A surface of β-strands that mixes greasy side chains with lysines and arginines poses a double problem: a binder has to cover the hydrocarbon without leaving nearby charges and backbone groups short of partners. The target here is such a protein, a peptidase S24/S26A/S26B/S26C domain-containing protein from Erythrobacteraceae, and the binder is a nanobody.

Target sequence: MIGYKIAMIRDKSMEPRLPKGSLVLFKSKVRPKRGDTVLALHPEIGKVVQRVTAVGRKGGVHLSAECKRGDEAQSVGRVEPADVLGVMVRRLV

Starting nanobody: QVQLVESGGGLVQAGGSLRLSCAASGRPLSLYEVGWFRQAPGKERDIVAAIGSFFEEDYYADSVKGRFTISRDNAKNTVYLQMNSLKPEDTAVYYCNAESSPGNPTRPTESWGQGTQVTVSS

All structures and outcomes here are computed by a model, and none is measured. Numbering runs sequentially along each chain and follows no antibody scheme. Changes are always in the binder, and the target's residues are marked as such. The model cannot place the starting nanobody on the target with confidence.

## Design 1: positions 50 and 56

CDR2 takes two changes, A to Y at position 50 and E to N at position 56. Neither old residue has a reliable contact. The design comes out behind in the prediction. Its placement remains uncertain, so no contact explains the loss.

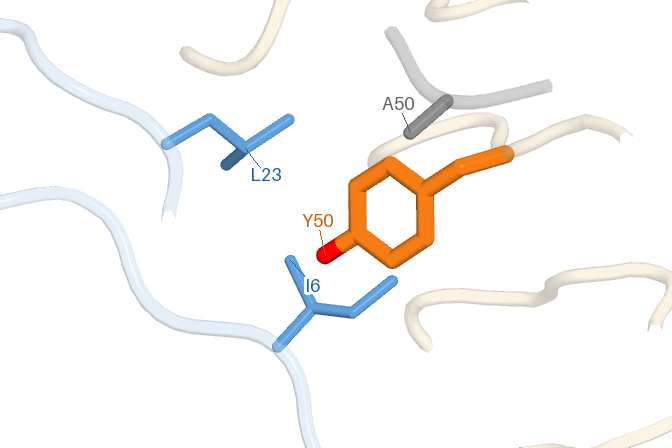
A to Y at position 50 with target I6 and L23, showing the old side chain in gray, the new in orange and the target's residues in blue. Dashes in these pictures mark polar contacts in a single prediction; the text counts only contacts that most of the models share.

## Design 2: position 102

The change is P to L at position 102 in CDR3, where the proline has no dependable partner. Predicted binding is far stronger, and this becomes the best design so far. The nanobody now has a defined pose, though L102 only grazes target R10 and K47. Replacing proline restores a backbone NH and frees the chain, which may let the loop settle against the target.

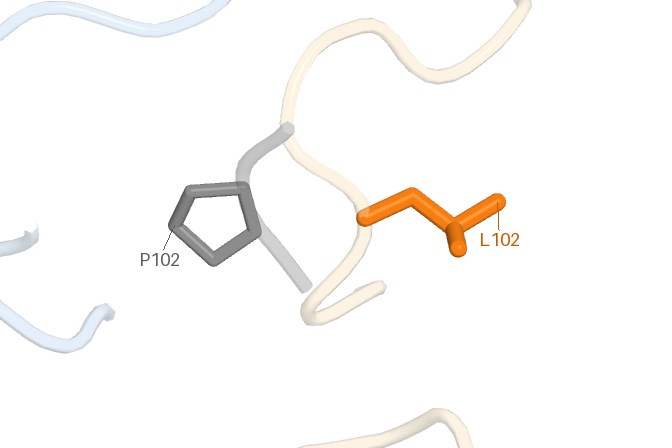
P to L at position 102, with the old binder laid onto the new pose and no target residue close enough to draw.

## Design 3: positions 33, 100 and 103

This design combines E to F at position 33, S to Q at position 100 and G to T at position 103. E33, in CDR1, rests on target I6, while S100 and G103 make backbone hydrogen bonds with target K47. It is much less likely to bind, by the model. The defined pose disappears. Three larger side chains may crowd a close fit, but none can be blamed individually.

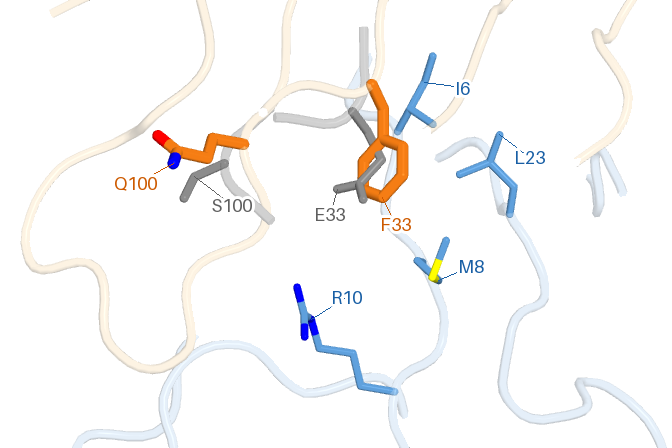
E to F at position 33 and S to Q at position 100, with target I6, M8, R10 and L23.

## Design 4: position 101

S to L at position 101 replaces a CDR3 serine that has a backbone hydrogen bond to target R10. This is predicted to be very harmful. The bond survives and binder E56 gains contact with target V93, so the contacts do not account for the drop. Perhaps this spot beside an arginine suits a small polar residue.

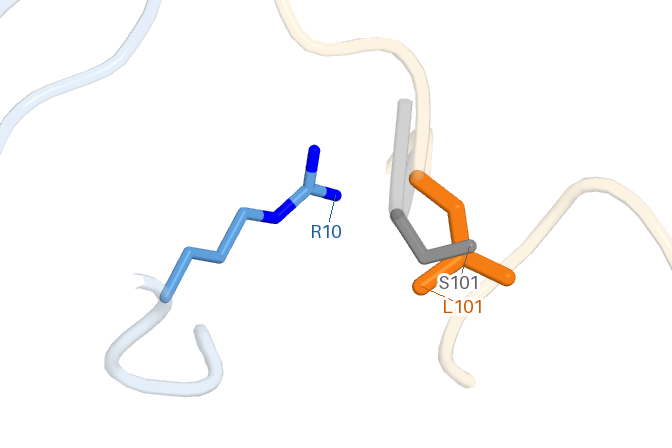
S to L at position 101, with target R10.

## Design 5: position 109

In CDR3, T to E at position 109 removes a threonine that hydrogen-bonds to target K5. The result is expected to be a weaker binder. E109 finds no lasting partner. Binder E33 gains a salt bridge to target R10, but the loop loses contacts with target R10, L41 and G46. The threonine probably helps position CDR3 in this pose.

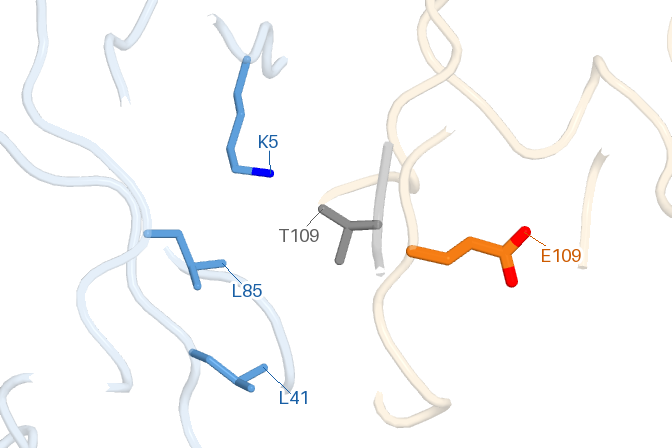
T to E at position 109, with target K5, L41 and L85.

## Design 6: positions 102 and 109

Here L to G at position 102 accompanies T to E at position 109. The leucine brushes target R10 and K47, and the threonine bonds to target K5. Predicted binding is weaker. G102 keeps the light contacts, E109 has no steady partner, and binder G103 loses its backbone pairing with target K47. Since E109 alone is unfavorable, the glycine's share is unclear.

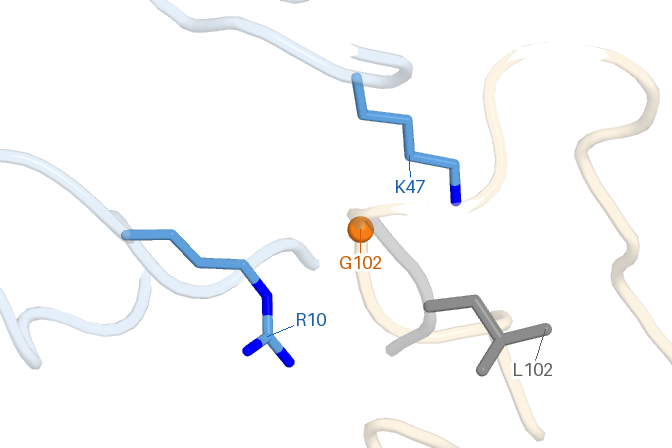
L to G at position 102, with target R10 and K47.

## Design 7: positions 33, 55 and 108

Starting from design 2, the changes are E to D at position 33, F to S at position 55 and P to V at position 108. E33 lies against target I6, F55 in CDR2 against target M8, and P108 in CDR3 has no steady contact. The combination comes out ahead in the prediction and is the new best design so far.

The pose shifts. D33 touches target I6 and M8 and hydrogen-bonds to the M8 backbone, while V108 packs against target L41 and K47. S55 only skims target M8, which binder F54 now covers, and binder S53 bonds to target R10. A shorter acid and an added hydrophobic contact plausibly improve the fit, but the credit cannot be divided.

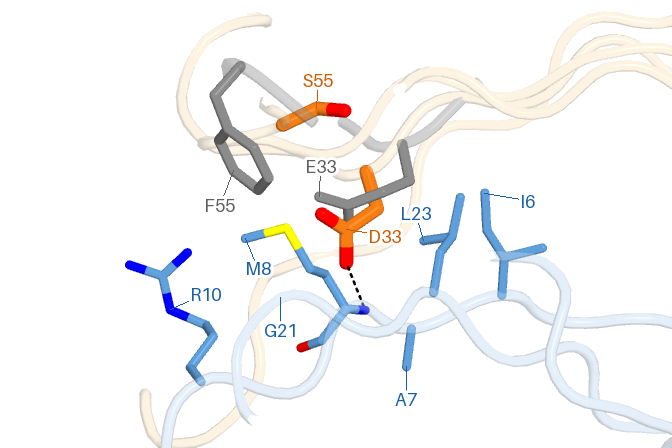
E to D at position 33 and F to S at position 55, with target I6, A7, M8, R10, G21 and L23.

## Design 8: positions 53, 55 and 100

Three serines change: S to E at position 53, S to G at position 55 and S to N at position 100. They respectively hydrogen-bond to target R10, skim target M8 and bond to target K47. The design falls far behind in the prediction. Both E53 and binder D33 form salt bridges with target R10, N100 keeps the backbone bond, and G55 loses contact. The new ion pairs may not repay the cost of stripping water from their charges.

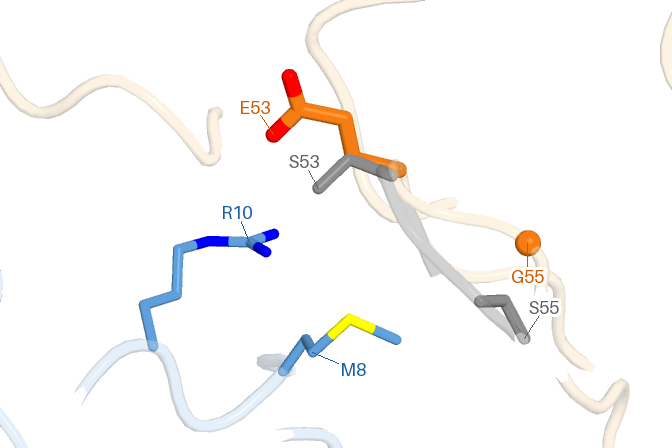
S to E at position 53 and S to G at position 55, with target M8 and R10.

## Design 9: positions 53, 102 and 105

The changes are S to N at position 53, L to Q at position 102 and P to E at position 105. S53 bonds to target R10, L102 now nestles among target A7, I9, K47 and V49, and P105 in CDR3 lies on target E44 and I45. The model expects a much weaker binder. N53 has no stable partner, and Q102 and E105 make only glancing contacts. Polar groups seem poor substitutes for the hydrocarbon packing of leucine and proline.

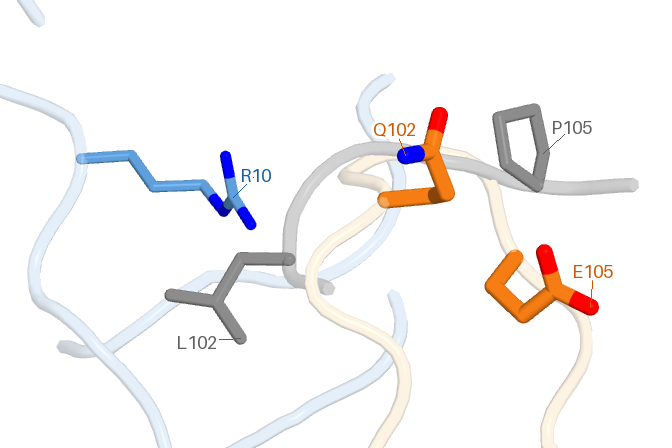
L to Q at position 102 and P to E at position 105, with target R10 and the old binder laid onto the new pose.

## Design 10: positions 33, 57 and 102

D to L at position 33 and E to L at position 57 join L to Q at position 102. D33 bonds to the target M8 backbone, E57 in CDR2 touches target V93, and L102 occupies its largely nonpolar patch. This design is less likely to bind, by the model. L33 meets target I6, A7 and L23, and L57 meets target M8, but Q102 disengages and binder S53 and F54 release target R10. The added hydrophobic contacts apparently do not offset the lost ones.

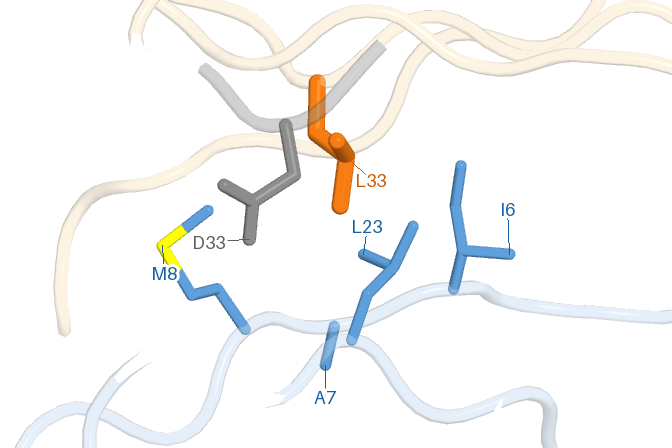
D to L at position 33, with target I6, A7, M8 and L23.

## Design 11: positions 58 and 104

D to S at position 58 in CDR2 comes with N to W at position 104 in CDR3. D58 just reaches target V93, and N104 pairs backbone to backbone with target I45. Together the changes are predicted to be harmful. S58 keeps its light contact, but W104 trades the backbone bond for packing on target E44, and binder V108 leaves target L41 and K47. The bulky ring may lever the loop away.

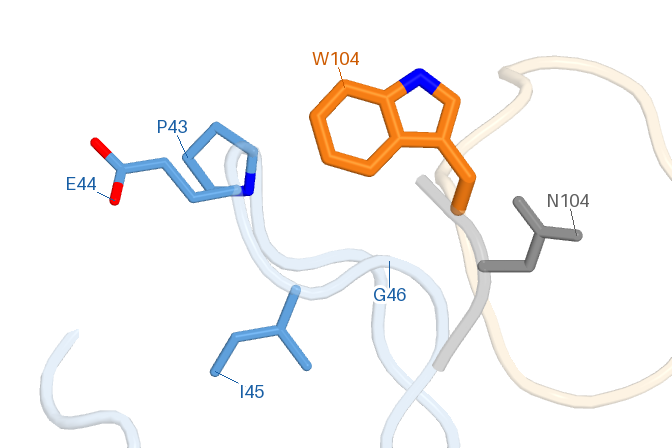
N to W at position 104, with target P43, E44, I45 and G46.

## Design 12: positions 106 and 109

Within CDR3, T to K at position 106 is paired with T to E at position 109. T106 has no steady target contact, and T109 now only brushes target K47. The pair is expected to give a stronger binder and is carried forward into the best design so far.

The contacts are unchanged and do not explain the gain. In the shifted pose, T109 no longer has a bond to target K5 to lose, which may account for the contrast with design 5. The opposite charges could also steady the loop, but neither change is tested alone in this pose.

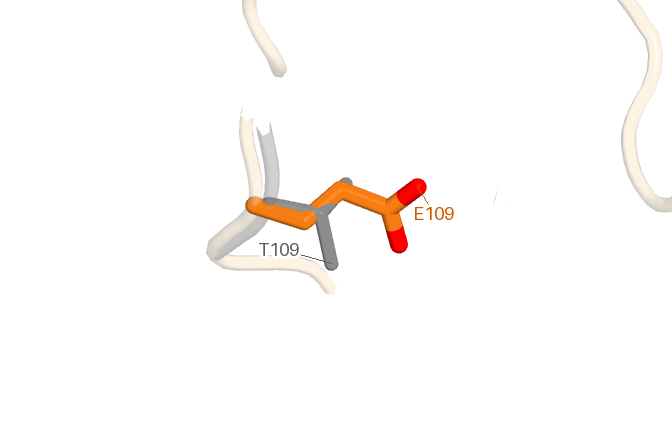
T to E at position 109, with no target residue close enough to draw.

## Design 13: position 105

Design 12 receives P to G at position 105, replacing the ring that rests on target E44 and I45. Predicted binding is much weaker. G105 holds no steady contact. Glycine removes both a packing surface and a backbone restraint, and either loss could matter.

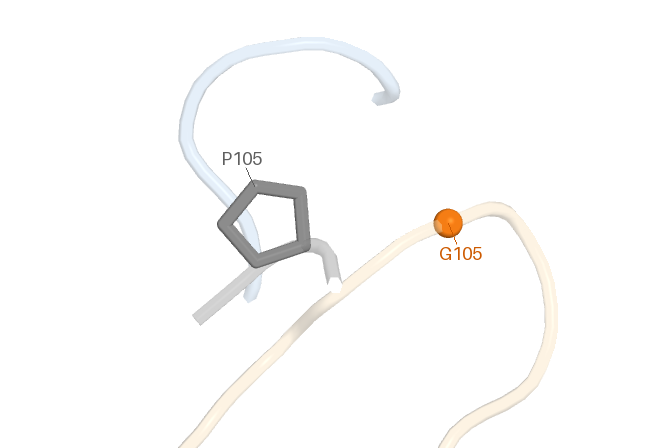
P to G at position 105, with the old binder laid onto the new pose and no target residue close enough to draw.

## Design 14: positions 57 and 103

The changes are E to T at position 57, which touches target V93, and G to R at position 103, which pairs with the target K47 backbone. The model makes this design far less likely to bind. T57 keeps target V93 and adds M8, while R103 packs on target I45 without the backbone bond. The loop may need glycine's small size or flexibility here.

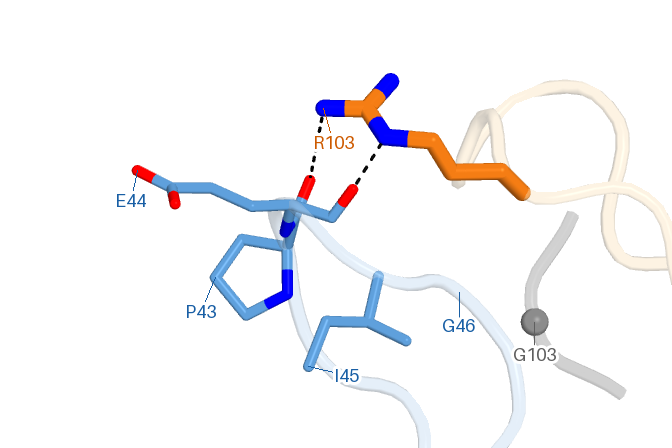
G to R at position 103, with target P43, E44, I45 and G46 and the old binder laid onto the new pose.

## Design 15: positions 54, 100 and 101

This design has F to T at position 54, S to R at position 100 and S to E at position 101. F54 covers target M8, R10 and K20, S100 hydrogen-bonds to target K47, and S101 rests on target R10. The set is predicted to be very harmful. T54 and R100 keep only faint contacts, E101 turns to target K47, and binder S53 loses its bond to target R10. Losing the aromatic cover and placing an arginine beside a lysine are both plausible costs.

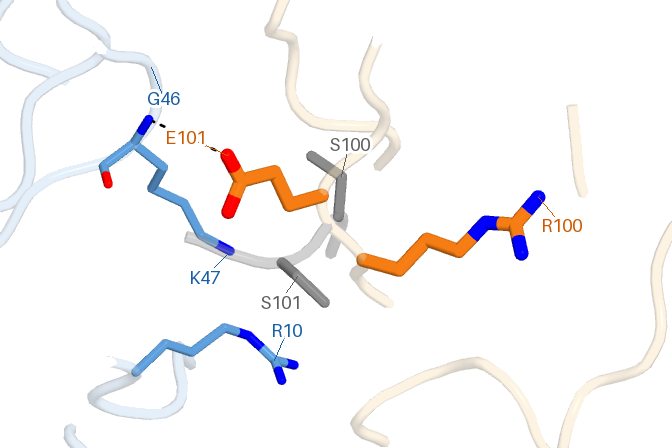
S to E at position 101 and S to R at position 100, with target R10, G46 and K47.

## Design 16: positions 101 and 103

S to V at position 101 is combined with G to R at position 103. The serine touches target R10, and the glycine pairs with target K47. The design comes out far behind in the prediction. Both contacts persist, and R103 adds a salt bridge to target D11, but binder L102 loses target A7 and I9. Larger neighbors probably unseat the leucine, so preserving the backbone bond is not enough.

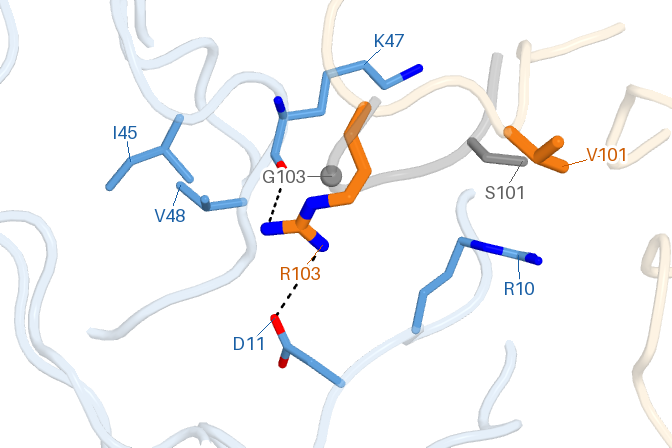
G to R at position 103 and S to V at position 101, with target R10, D11, I45, K47 and V48.

## Design 17: positions 58 and 105

D to T at position 58 accompanies P to G at position 105. D58 grazes target V93, and P105 lies on target E44 and I45. The expected result is a weaker binder. T58 keeps the light contact, and binder Y59 loses its hydrogen bond to target R90. G105 now pairs with the backbone of target I45 and G46, which may explain why the loss is milder than in design 13.

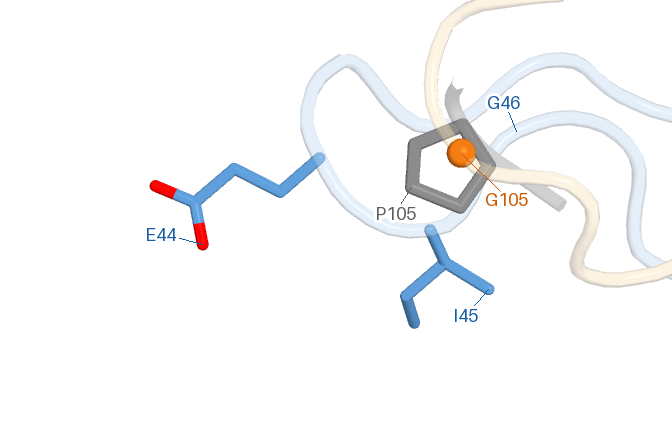
P to G at position 105, with target E44, I45 and G46.

## What the target asks of a binder

The overall best is design 12, which carries D33, S55, L102, K106, V108 and E109. It has a confidently modelled interface and is predicted to bind far more strongly than the start.

Final nanobody: QVQLVESGGGLVQAGGSLRLSCAASGRPLSLYDVGWFRQAPGKERDIVAAIGSFSEEDYYADSVKGRFTISRDNAKNTVYLQMNSLKPEDTAVYYCNAESSLGNPKRVEESWGQGTQVTVSS

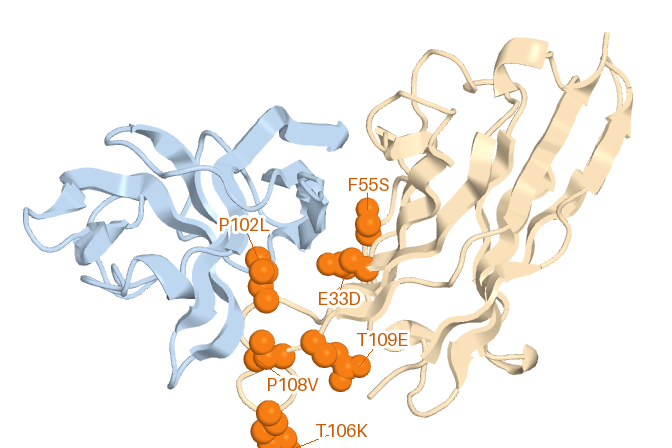
The whole final complex, with the target in pale blue, the binder in pale orange and side chains that differ from the start as orange spheres.

The predictions favor a CDR3 that lies along the target's strand from I45 to K47, bonded through the backbones of binder residues 100, 103 and 104. They favor small serines at 100 and 101, glycine at 103, and nonpolar packing from L102, P105 and V108. Of the retained changes, only the leucine is tested alone as it enters the design.

Around this loop, the favored binder has a short acid at 33 for the target M8 backbone, serine at 53 for target R10, and an aromatic ring at 54 over target M8, R10 and K20. Other modelled contacts are never varied: binder E99 and E110 pair with target K5, binder E44 pairs with target K27, and binder F37, I47 and Y59 cover the patch of target Y4, L25, L92 and V93.

The predictions argue against bulk at 100, 101, 103 and 104, glutamine at 102, glycine at 105, and new salt bridges gained at the expense of close packing, although much of this evidence comes from combined changes.